A site built from exposed hydrocarbon, an open stretch of loop backbone and scattered charges poses a mixed chemical problem: a binder has to cover the greasy surface while supplying partners for the polar groups it takes out of water. Here that site belonged to a xylose isomerase-like TIM barrel domain-containing protein from Haloferax sp. Atlit-12N, and the binder was a nanobody. All structures and binding effects described here were computed, and none was measured in an experiment.

The target sequence, possibly one domain of the protein: MDTVVLPYLDAAHFDSAEAVTETAALVESVAVPLKDAGFDFCYHNHDHELTSVSGEYETALDLLAAELETVDLELDVGWVQAAGHDPVTFLERHADHIDLVHAKDIVTATRTPVEAGTGDVDFKAIEVAVRDAGCSWAIYEHDSPSDPLDSLSHGAGFLSAWKKR

The starting nanobody: QVQLVESGGGLVQAGGSLRLSCAASGSDLTIIYAGWYRQAPGKQRELVATINIFGITTYADSVKGRFTISRDNAKNTVYLQMNSLKPEDTAVYYCRHHILQDDTLYLYWGQGTQVTVSS

Predicted complex (target, then binder):
């Protein structure tokens, strides 16, 4: 596996358009040399990146996506929804920056991650948006898996049912 | 919790040199991206120099060729060597680092150190 997930970036990285631009520069400064060494990179969002910034972009994550050149998004639809944004609209807006969609469910009122199909995320709408956007993958993820292999097995089972449409 | 402590500032005559240090206190940390910023009275903060984990550096045009950023990973310390100092380099200098701890990248600021360059 030669794909590297960037670490969680704390909220200070998204406090302003200037902070986001500096964050993109930081990320690219690390990602470019490692891409030359044969690694691909992705950034997996949570909810805090969907804060407002000044300018033409609705959220800090929108601006980050526009400024990253070598790093794709792993879009977590549950966290987008938890932040009060429509994950379908976000996915359509950034389809060419998104390599992978995390199919995570959440109870929006409590911002609590839950098993797929038991929360508030409209997975049928997500499925249509993923297909229309031509995104490669959807992986189920529960925030606190006790075993990474168990989490991957559960996600694969969900994705199999999803793909059968 | 990580603290960044700057040292090495002071008063120097134009044409002189100073070396600033920024030590990161804490255990099990990695400085991924380090920077020096400065702010003169009544002016906005400006970026001076950066260095990433691979040693790749950038400099503001106003300091290129005079300032050198470097790092000593064994000491978790980042340096700014300032040569050929000018009165316009007078400012409070801050280190600002992106530090990886426990799979989270945090942004920390130092308290600042005053550099004063007299004519």
């Amino acid at each position: 596996m030669d794909t590297v997930v960037l670490p969680y970036l704390d909220a200070a990285h998204f406090d302003s358009a200037e902070a986001v631009t500096e964050t993109a520069a930081l990320v690219e400064s690390v990602a470019v040399p490692l891409k030359d060494a044969g690694f691909d990179f992705c950034y997996h969002n949570h909810d805090h990146e969907l804060t407002s910034v000044s300018g033409e972009y609705e959220t800090a994550l929108d601006l980050l996506a526009a400024e990253l050149e070598t790093v794709d998004l792993e879009l977590d639809v549950g966290w987008v929804q938890a932040a009060g944004h429509d994950p379908v609209t976000f996915l359509e807006r950034h389809a060419d920056h998104i390599d992978l969609v995390h199919a995570k469910d959440i109870v929006t009122a409590t911002r609590t991650p839950v098993e797929a199909g038991t929360g508030d995320v409209d997975f049928k709408a997500i499925e249509v948006a993923v297909r229309d956007a031509g995104c490669s993958w959807a992986i189920y993820e529960h925030d606190s898996p006790s075993d990474p292999l168990d989490s991957l097995s559960h996600g694969a089972g969900f994705l199999s049912a999803w793909k059968k449409r | 919790q990580v603290q960044l402590v700057e040292s090495g500032g002071g008063l120097v005559q134009a044409g002189g040199s100073l070396r600033l240090s920024c030590a990161a206190s804490g255990s099990d940390l990695t400085i991924i991206y380090a920077g020096w910023y400065r702010q003169a009275p009544g002016k906005q903060r400006e970026l001076v120099a950066t260095i990433n984990i691979f040693g790749i550096t950038t400099y503001a045009d106003s300091v290129k060729g005079r300032f050198t950023i470097s790092r000593d990973n064994a000491k978790n310390t980042v340096y700014l060597q300032m040569n050929s100092l000018k009165p316009e380099d007078t400012a409070v200098y801050y280190c600002r680092h992106h530090i990886l701890q426990d799979d989270t990248l945090y942004l920390y600021w130092g308290q600042g150190t005053q550099v004063t360059v007299s004519s």

Residues were numbered sequentially along each chain, without an antibody numbering scheme. In the starting model, the binder's CDR3 ran along a target loop, with backbone hydrogen bonds from D103 to target Y8 and from L105 to target Y8 and D10. Binder L100, L105, Y106 and L107 rested against target P7, L9, D10 and A12, respectively.

On the helical part of the site, binder Y33 and H98 met target L26, and binder F54 covered target V30, P33 and L34. Hydrogen bonds joined binder N52 to target S29, binder H98 to target H13, and binder Y37 to target E22, which also formed a salt bridge with binder R96. Each trial made replacements in the best design so far, called the baseline.

Trial 1 made the replacement D103L in CDR3, and the calculation was essentially indifferent to it. The aspartate's backbone hydrogen bond with target Y8 disappeared, and the leucine only grazed target P7, Y8 and L149. That bond may have mattered little, or the light new contacts may have offset its loss. The starting design remained the baseline.

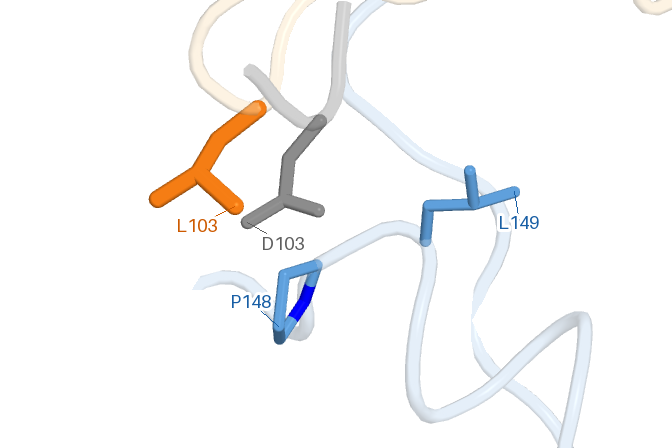
D103L near target P148 and L149, with the old side chain in gray, the new one in orange and target residues in blue. In every panel, a dashed line is a polar contact in that particular model; a bond that most other predictions lack is treated as absent in the text.

Trial 2 combined G55D in CDR2 with T104R in CDR3, and the calculation favored the pair. Threonine had only brushed target Y8 and D10, whereas arginine lay against Y8, plausibly because its long chain and flat, cationic end suit an aromatic ring. Position 55 had no stable target contact before or after. The pose also shifted: binder L107 gained a backbone hydrogen bond to target D10, while binder Y37 lost its bond to target E22 and binder L100 left target P7. Neither replacement could be credited alone, and both entered the baseline.

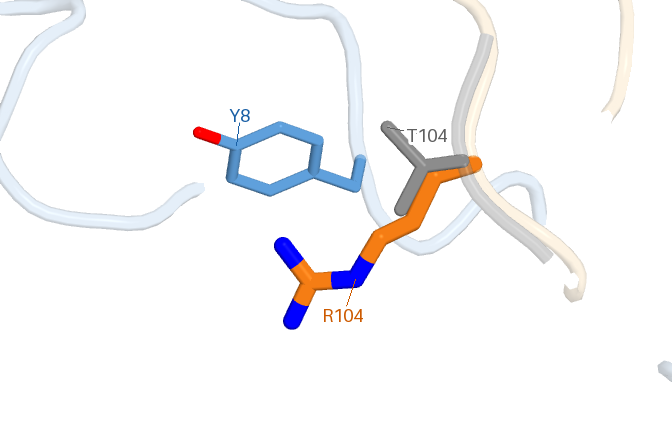
T104R beside target Y8, with the old binder laid onto the new pose.

In trial 3, T58K and R104I together were strongly disfavored. Position 58 made no lasting contact as either residue, and isoleucine still leaned on target Y8. Binder R96 and L100 gained packing against target E22 and P7, respectively, but the backbone bond from binder L107 to target D10 was lost. The added packing may have been a poor trade for that bond and the arginine.

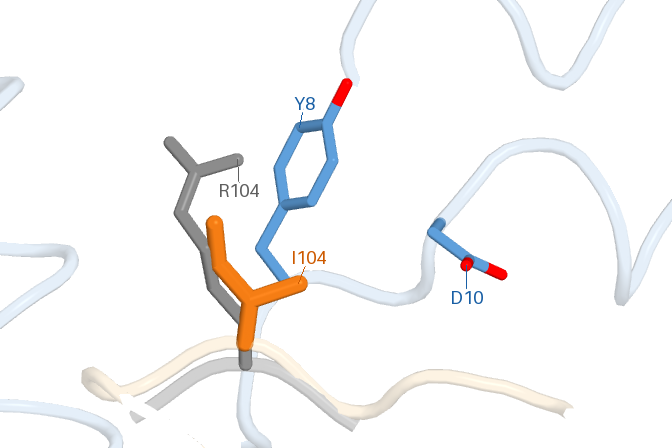
R104I with target Y8 and D10.

The calculation heavily disfavored L105R, the replacement in trial 4. In the baseline, this leucine nestled against target L6 and L9 while its backbone paired with target Y8 and D10. The variant could not be placed reliably, so its contacts were unknown. A likely difficulty was that a charged group gives up water to enter a nonpolar patch and receives little in return.

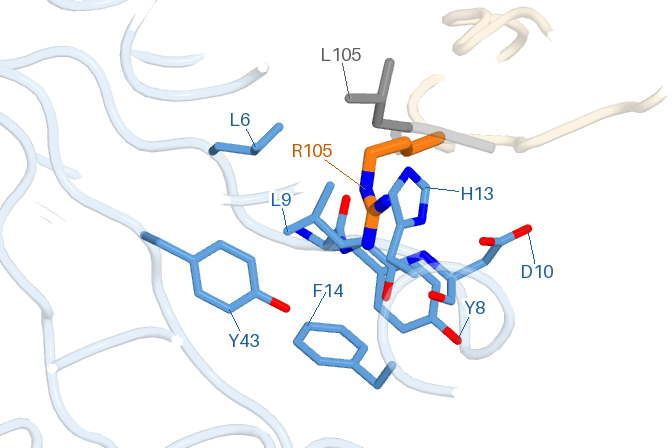
L105R overlaid on the earlier pose, among target L6, Y8, L9 and D10.

Trial 5 paired F54Y with L105G and was also disfavored by a wide margin. No trustworthy complex emerged. Glycine removed the side chain that had met target L6 and L9 and probably loosened the paired backbone, while tyrosine added a hydroxyl to a ring that had faced nonpolar target V30, P33 and L34. Either could have done the damage.

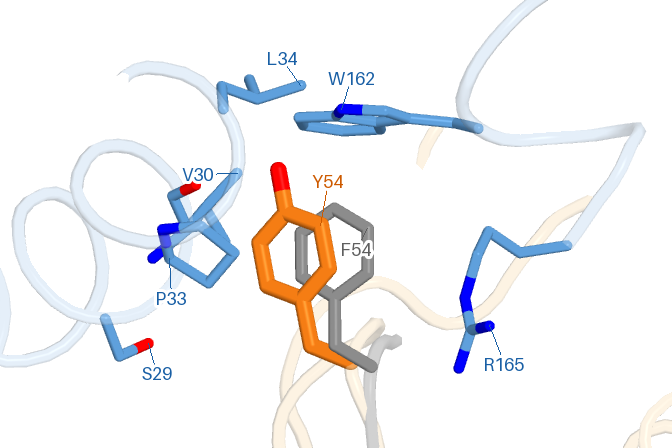
F54Y overlaid on the earlier pose, near target V30, P33 and L34.

Y33L in CDR1 and I53E in CDR2 made up trial 6, which the calculation strongly disfavored. Binder Y33 had rested on target L26, and binder I53 on target W162; the variant's binding mode was uncertain. Losing a broad aromatic face, or putting a carboxylate where hydrocarbon had met tryptophan, might explain the result, but the two effects were not separated.

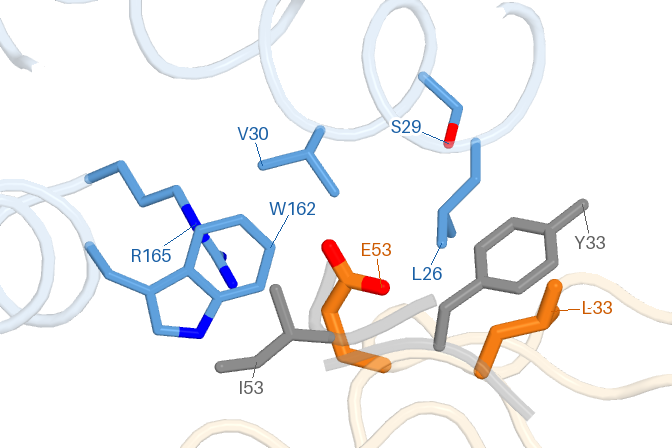
Y33L and I53E with target L26, S29, V30, W162 and R165.

Trial 7, N52R with Y106F, was sharply disfavored. The compact asparagine had hydrogen-bonded to target S29, including its backbone, an arrangement that the much longer arginine would probably struggle to reproduce. Binder Y106 had lain against target D10, and phenylalanine lacked only its hydroxyl. The first change was chemically more drastic, but with no dependable model of the variant, blame could not be assigned.

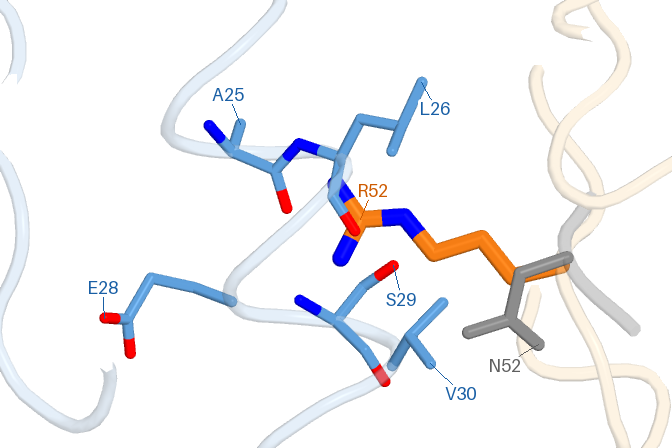
N52R overlaid on the earlier pose, beside target S29 and its neighbours.

Trial 8 introduced D103V and L107H, and the calculation disfavored them strongly. Binder D103 by then only skimmed target P7 and Y8, whereas valine packed against target P7, L152 and A156. Histidine at 107 kept the leucine's backbone bond to target D10 and its contacts with target A12 and H13. The contacts did not explain the loss, a reminder that touching more of the target need not improve predicted binding.

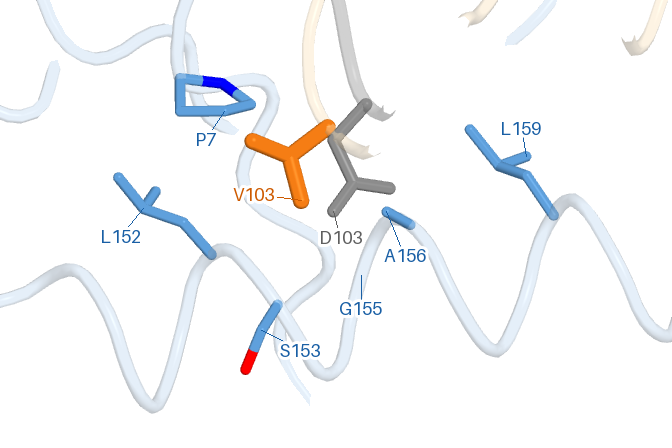
D103V among target P7, L152, A156 and L159.

With L100V and L105Y, trial 9 was heavily disfavored and gave no reliable pose. Binder L100 had made only glancing contact with target L159, while L105 had sat against target L6 and L9. A bulky, rigid tyrosine may not have fitted there without disturbing the adjoining backbone bonds, although the valine could also have contributed.

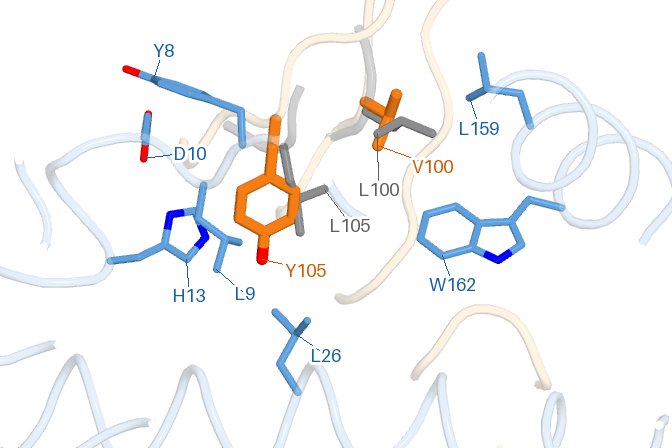
L100V and L105Y overlaid on the earlier pose, near target Y8, L9, D10 and L159.

Trial 10 brought I56G and Y106R, a combination greatly disfavored by the calculation. Glycine gave up the isoleucine's faint contact with target S29 and P33. Arginine lay against target D10 as tyrosine had, without forming the salt bridge that their opposite charges might suggest. Elsewhere, binder N52 lost a hydrogen bond to target S29 and binder L107 lost contact with target H13, so the cost may have come through neighbouring residues.

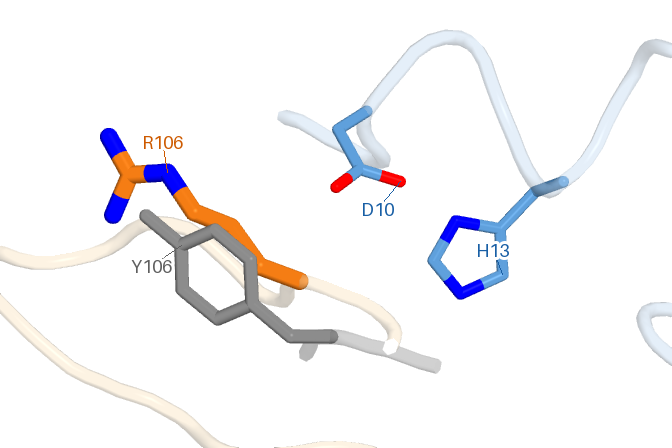
Y106R with target D10 and H13.

In trial 11, R104L alone was strongly disfavored. Arginine had lain against target Y8, and the leucine variant had no convincing placement. This isolated the importance of R104 in the baseline. Together with the isoleucine in trial 3, it suggested that hydrocarbon was insufficient here, and that arginine's reach or charge mattered beside a loop carrying both an aromatic ring and an acid.

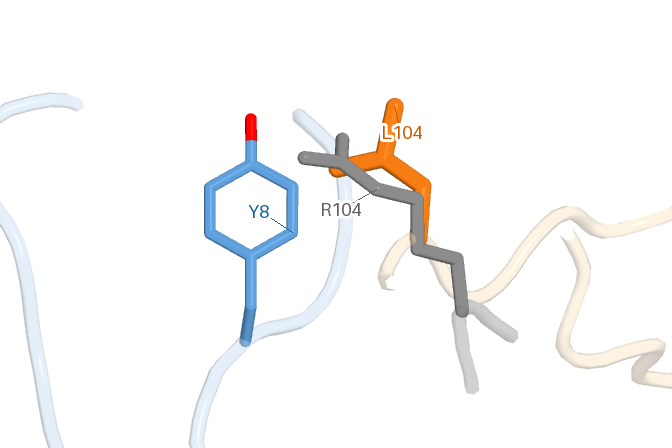
R104L beside target Y8.

Trial 12 tested L105K, which the calculation disfavored by a large margin. Its bound geometry was unresolved. Lysine offered a stretch of hydrocarbon, but lacked leucine's branching and ended in a charge. The result echoed L105R and supported the inference that target L6 and L9 called for a nonpolar partner of about leucine's size.

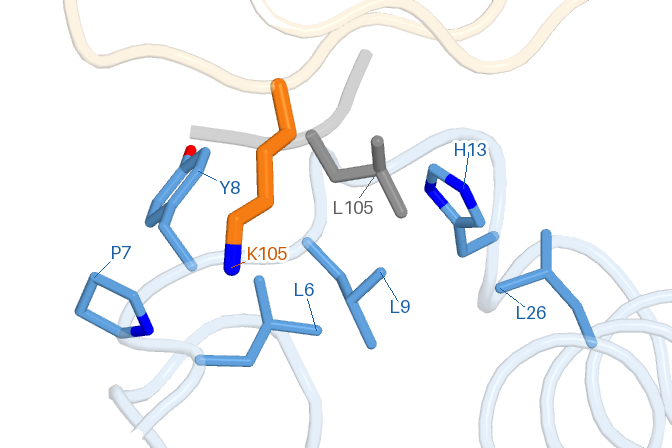
L105K overlaid on the earlier pose, among target L6, P7, Y8 and L9.

R104Y and L107F came together in trial 13 and were heavily disfavored. Aromatic rings replaced both the arginine on target Y8 and the leucine on target A12 and H13, and no credible complex was predicted. Given trial 11, losing the arginine might have been enough, so little could be concluded about phenylalanine at 107.

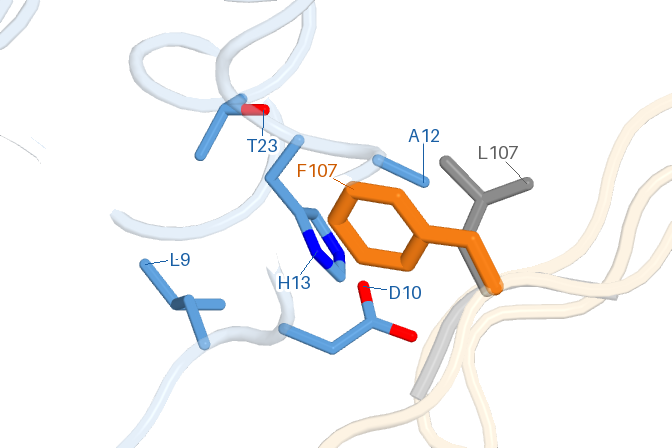
L107F overlaid on the earlier pose, near target D10, A12 and H13.

Trial 14 made the single replacement L107M, which was favored by the calculation and entered the baseline. Like leucine, methionine made a backbone hydrogen bond to target D10 and rested against target A12 and H13. The unchanged contacts did not account for the gain. Possibly the flexible, unbranched chain followed that surface more closely while remaining nonpolar.

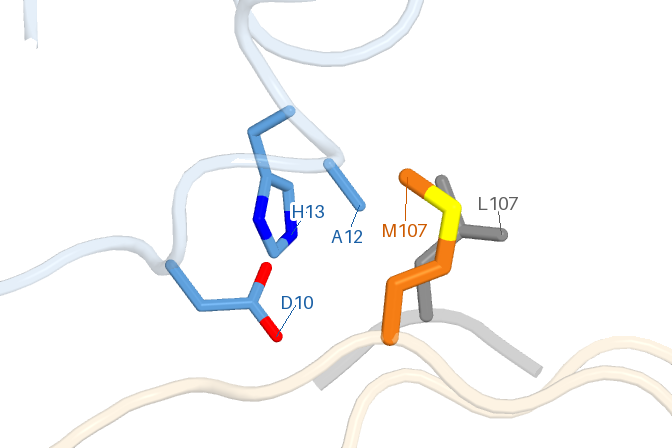
L107M with target D10, A12 and H13.

In trial 15, the calculation strongly disfavored Y33E combined with I53K. Glutamate still reached target L26, but set a charged side chain against hydrocarbon. Binder I53 in this baseline lightly touched target K163, whereas lysine found no stable partner, perhaps because like charges repelled. As in trial 6, the two positions changed together and their effects could not be told apart.

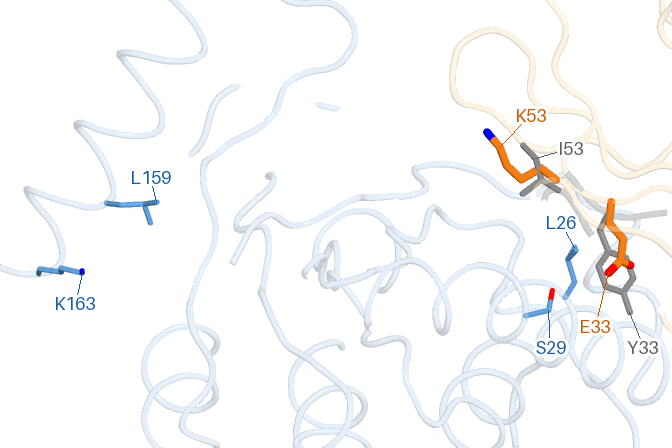
Y33E and I53K with target L26, S29, L159 and K163.

The best design overall came from trial 14 and carried G55D, T104R and L107M. The calculation favored it greatly over the start, and its interface was predicted with confidence. In this model, binder D55 formed a salt bridge with target K163, although binder framework residue R71 brought a like charge close to the same lysine.

The final sequence: QVQLVESGGGLVQAGGSLRLSCAASGSDLTIIYAGWYRQAPGKQRELVATINIFDITTYADSVKGRFTISRDNAKNTVYLQMNSLKPEDTAVYYCRHHILQDDRLYMYWGQGTQVTVSS

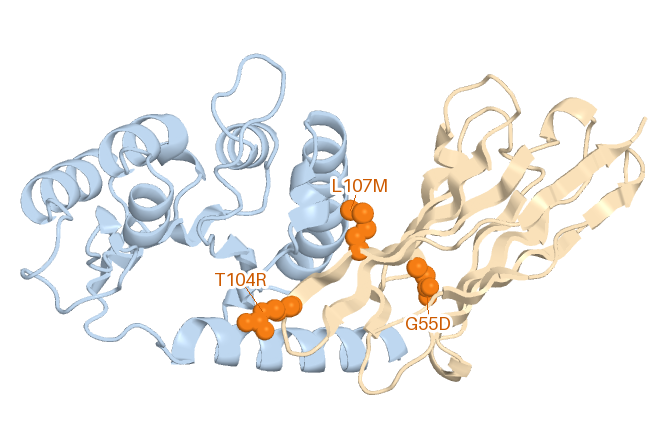
The whole final complex, with the target in pale blue, the binder in pale orange and the side chains that differ from the start as orange spheres.

For this target, the predictions favored a CDR3 whose backbone hydrogen-bonded to the loop at target Y8 and D10. Along it, they preferred arginine at 104 against target Y8, leucine at 105 against target L6 and L9, and methionine at 107 over target A12 and H13. The best design also kept aromatic rings at binder 33, 54 and 106, hydrogen bonds from binder N52 and H98, and complementary charges at binder R96 and D55, though none of these was tested alone.

The clearest changes to avoid were a positive charge at binder 105 and leucine in place of arginine at 104. Paired replacements warned, less conclusively, against glycine or tyrosine at 105, rings at 107, and charges at 33, 52, 53 or 106. Overall, the predictions favored well-fitted nonpolar side chains on the target's hydrocarbon, with the neighbouring hydrogen bonds left intact.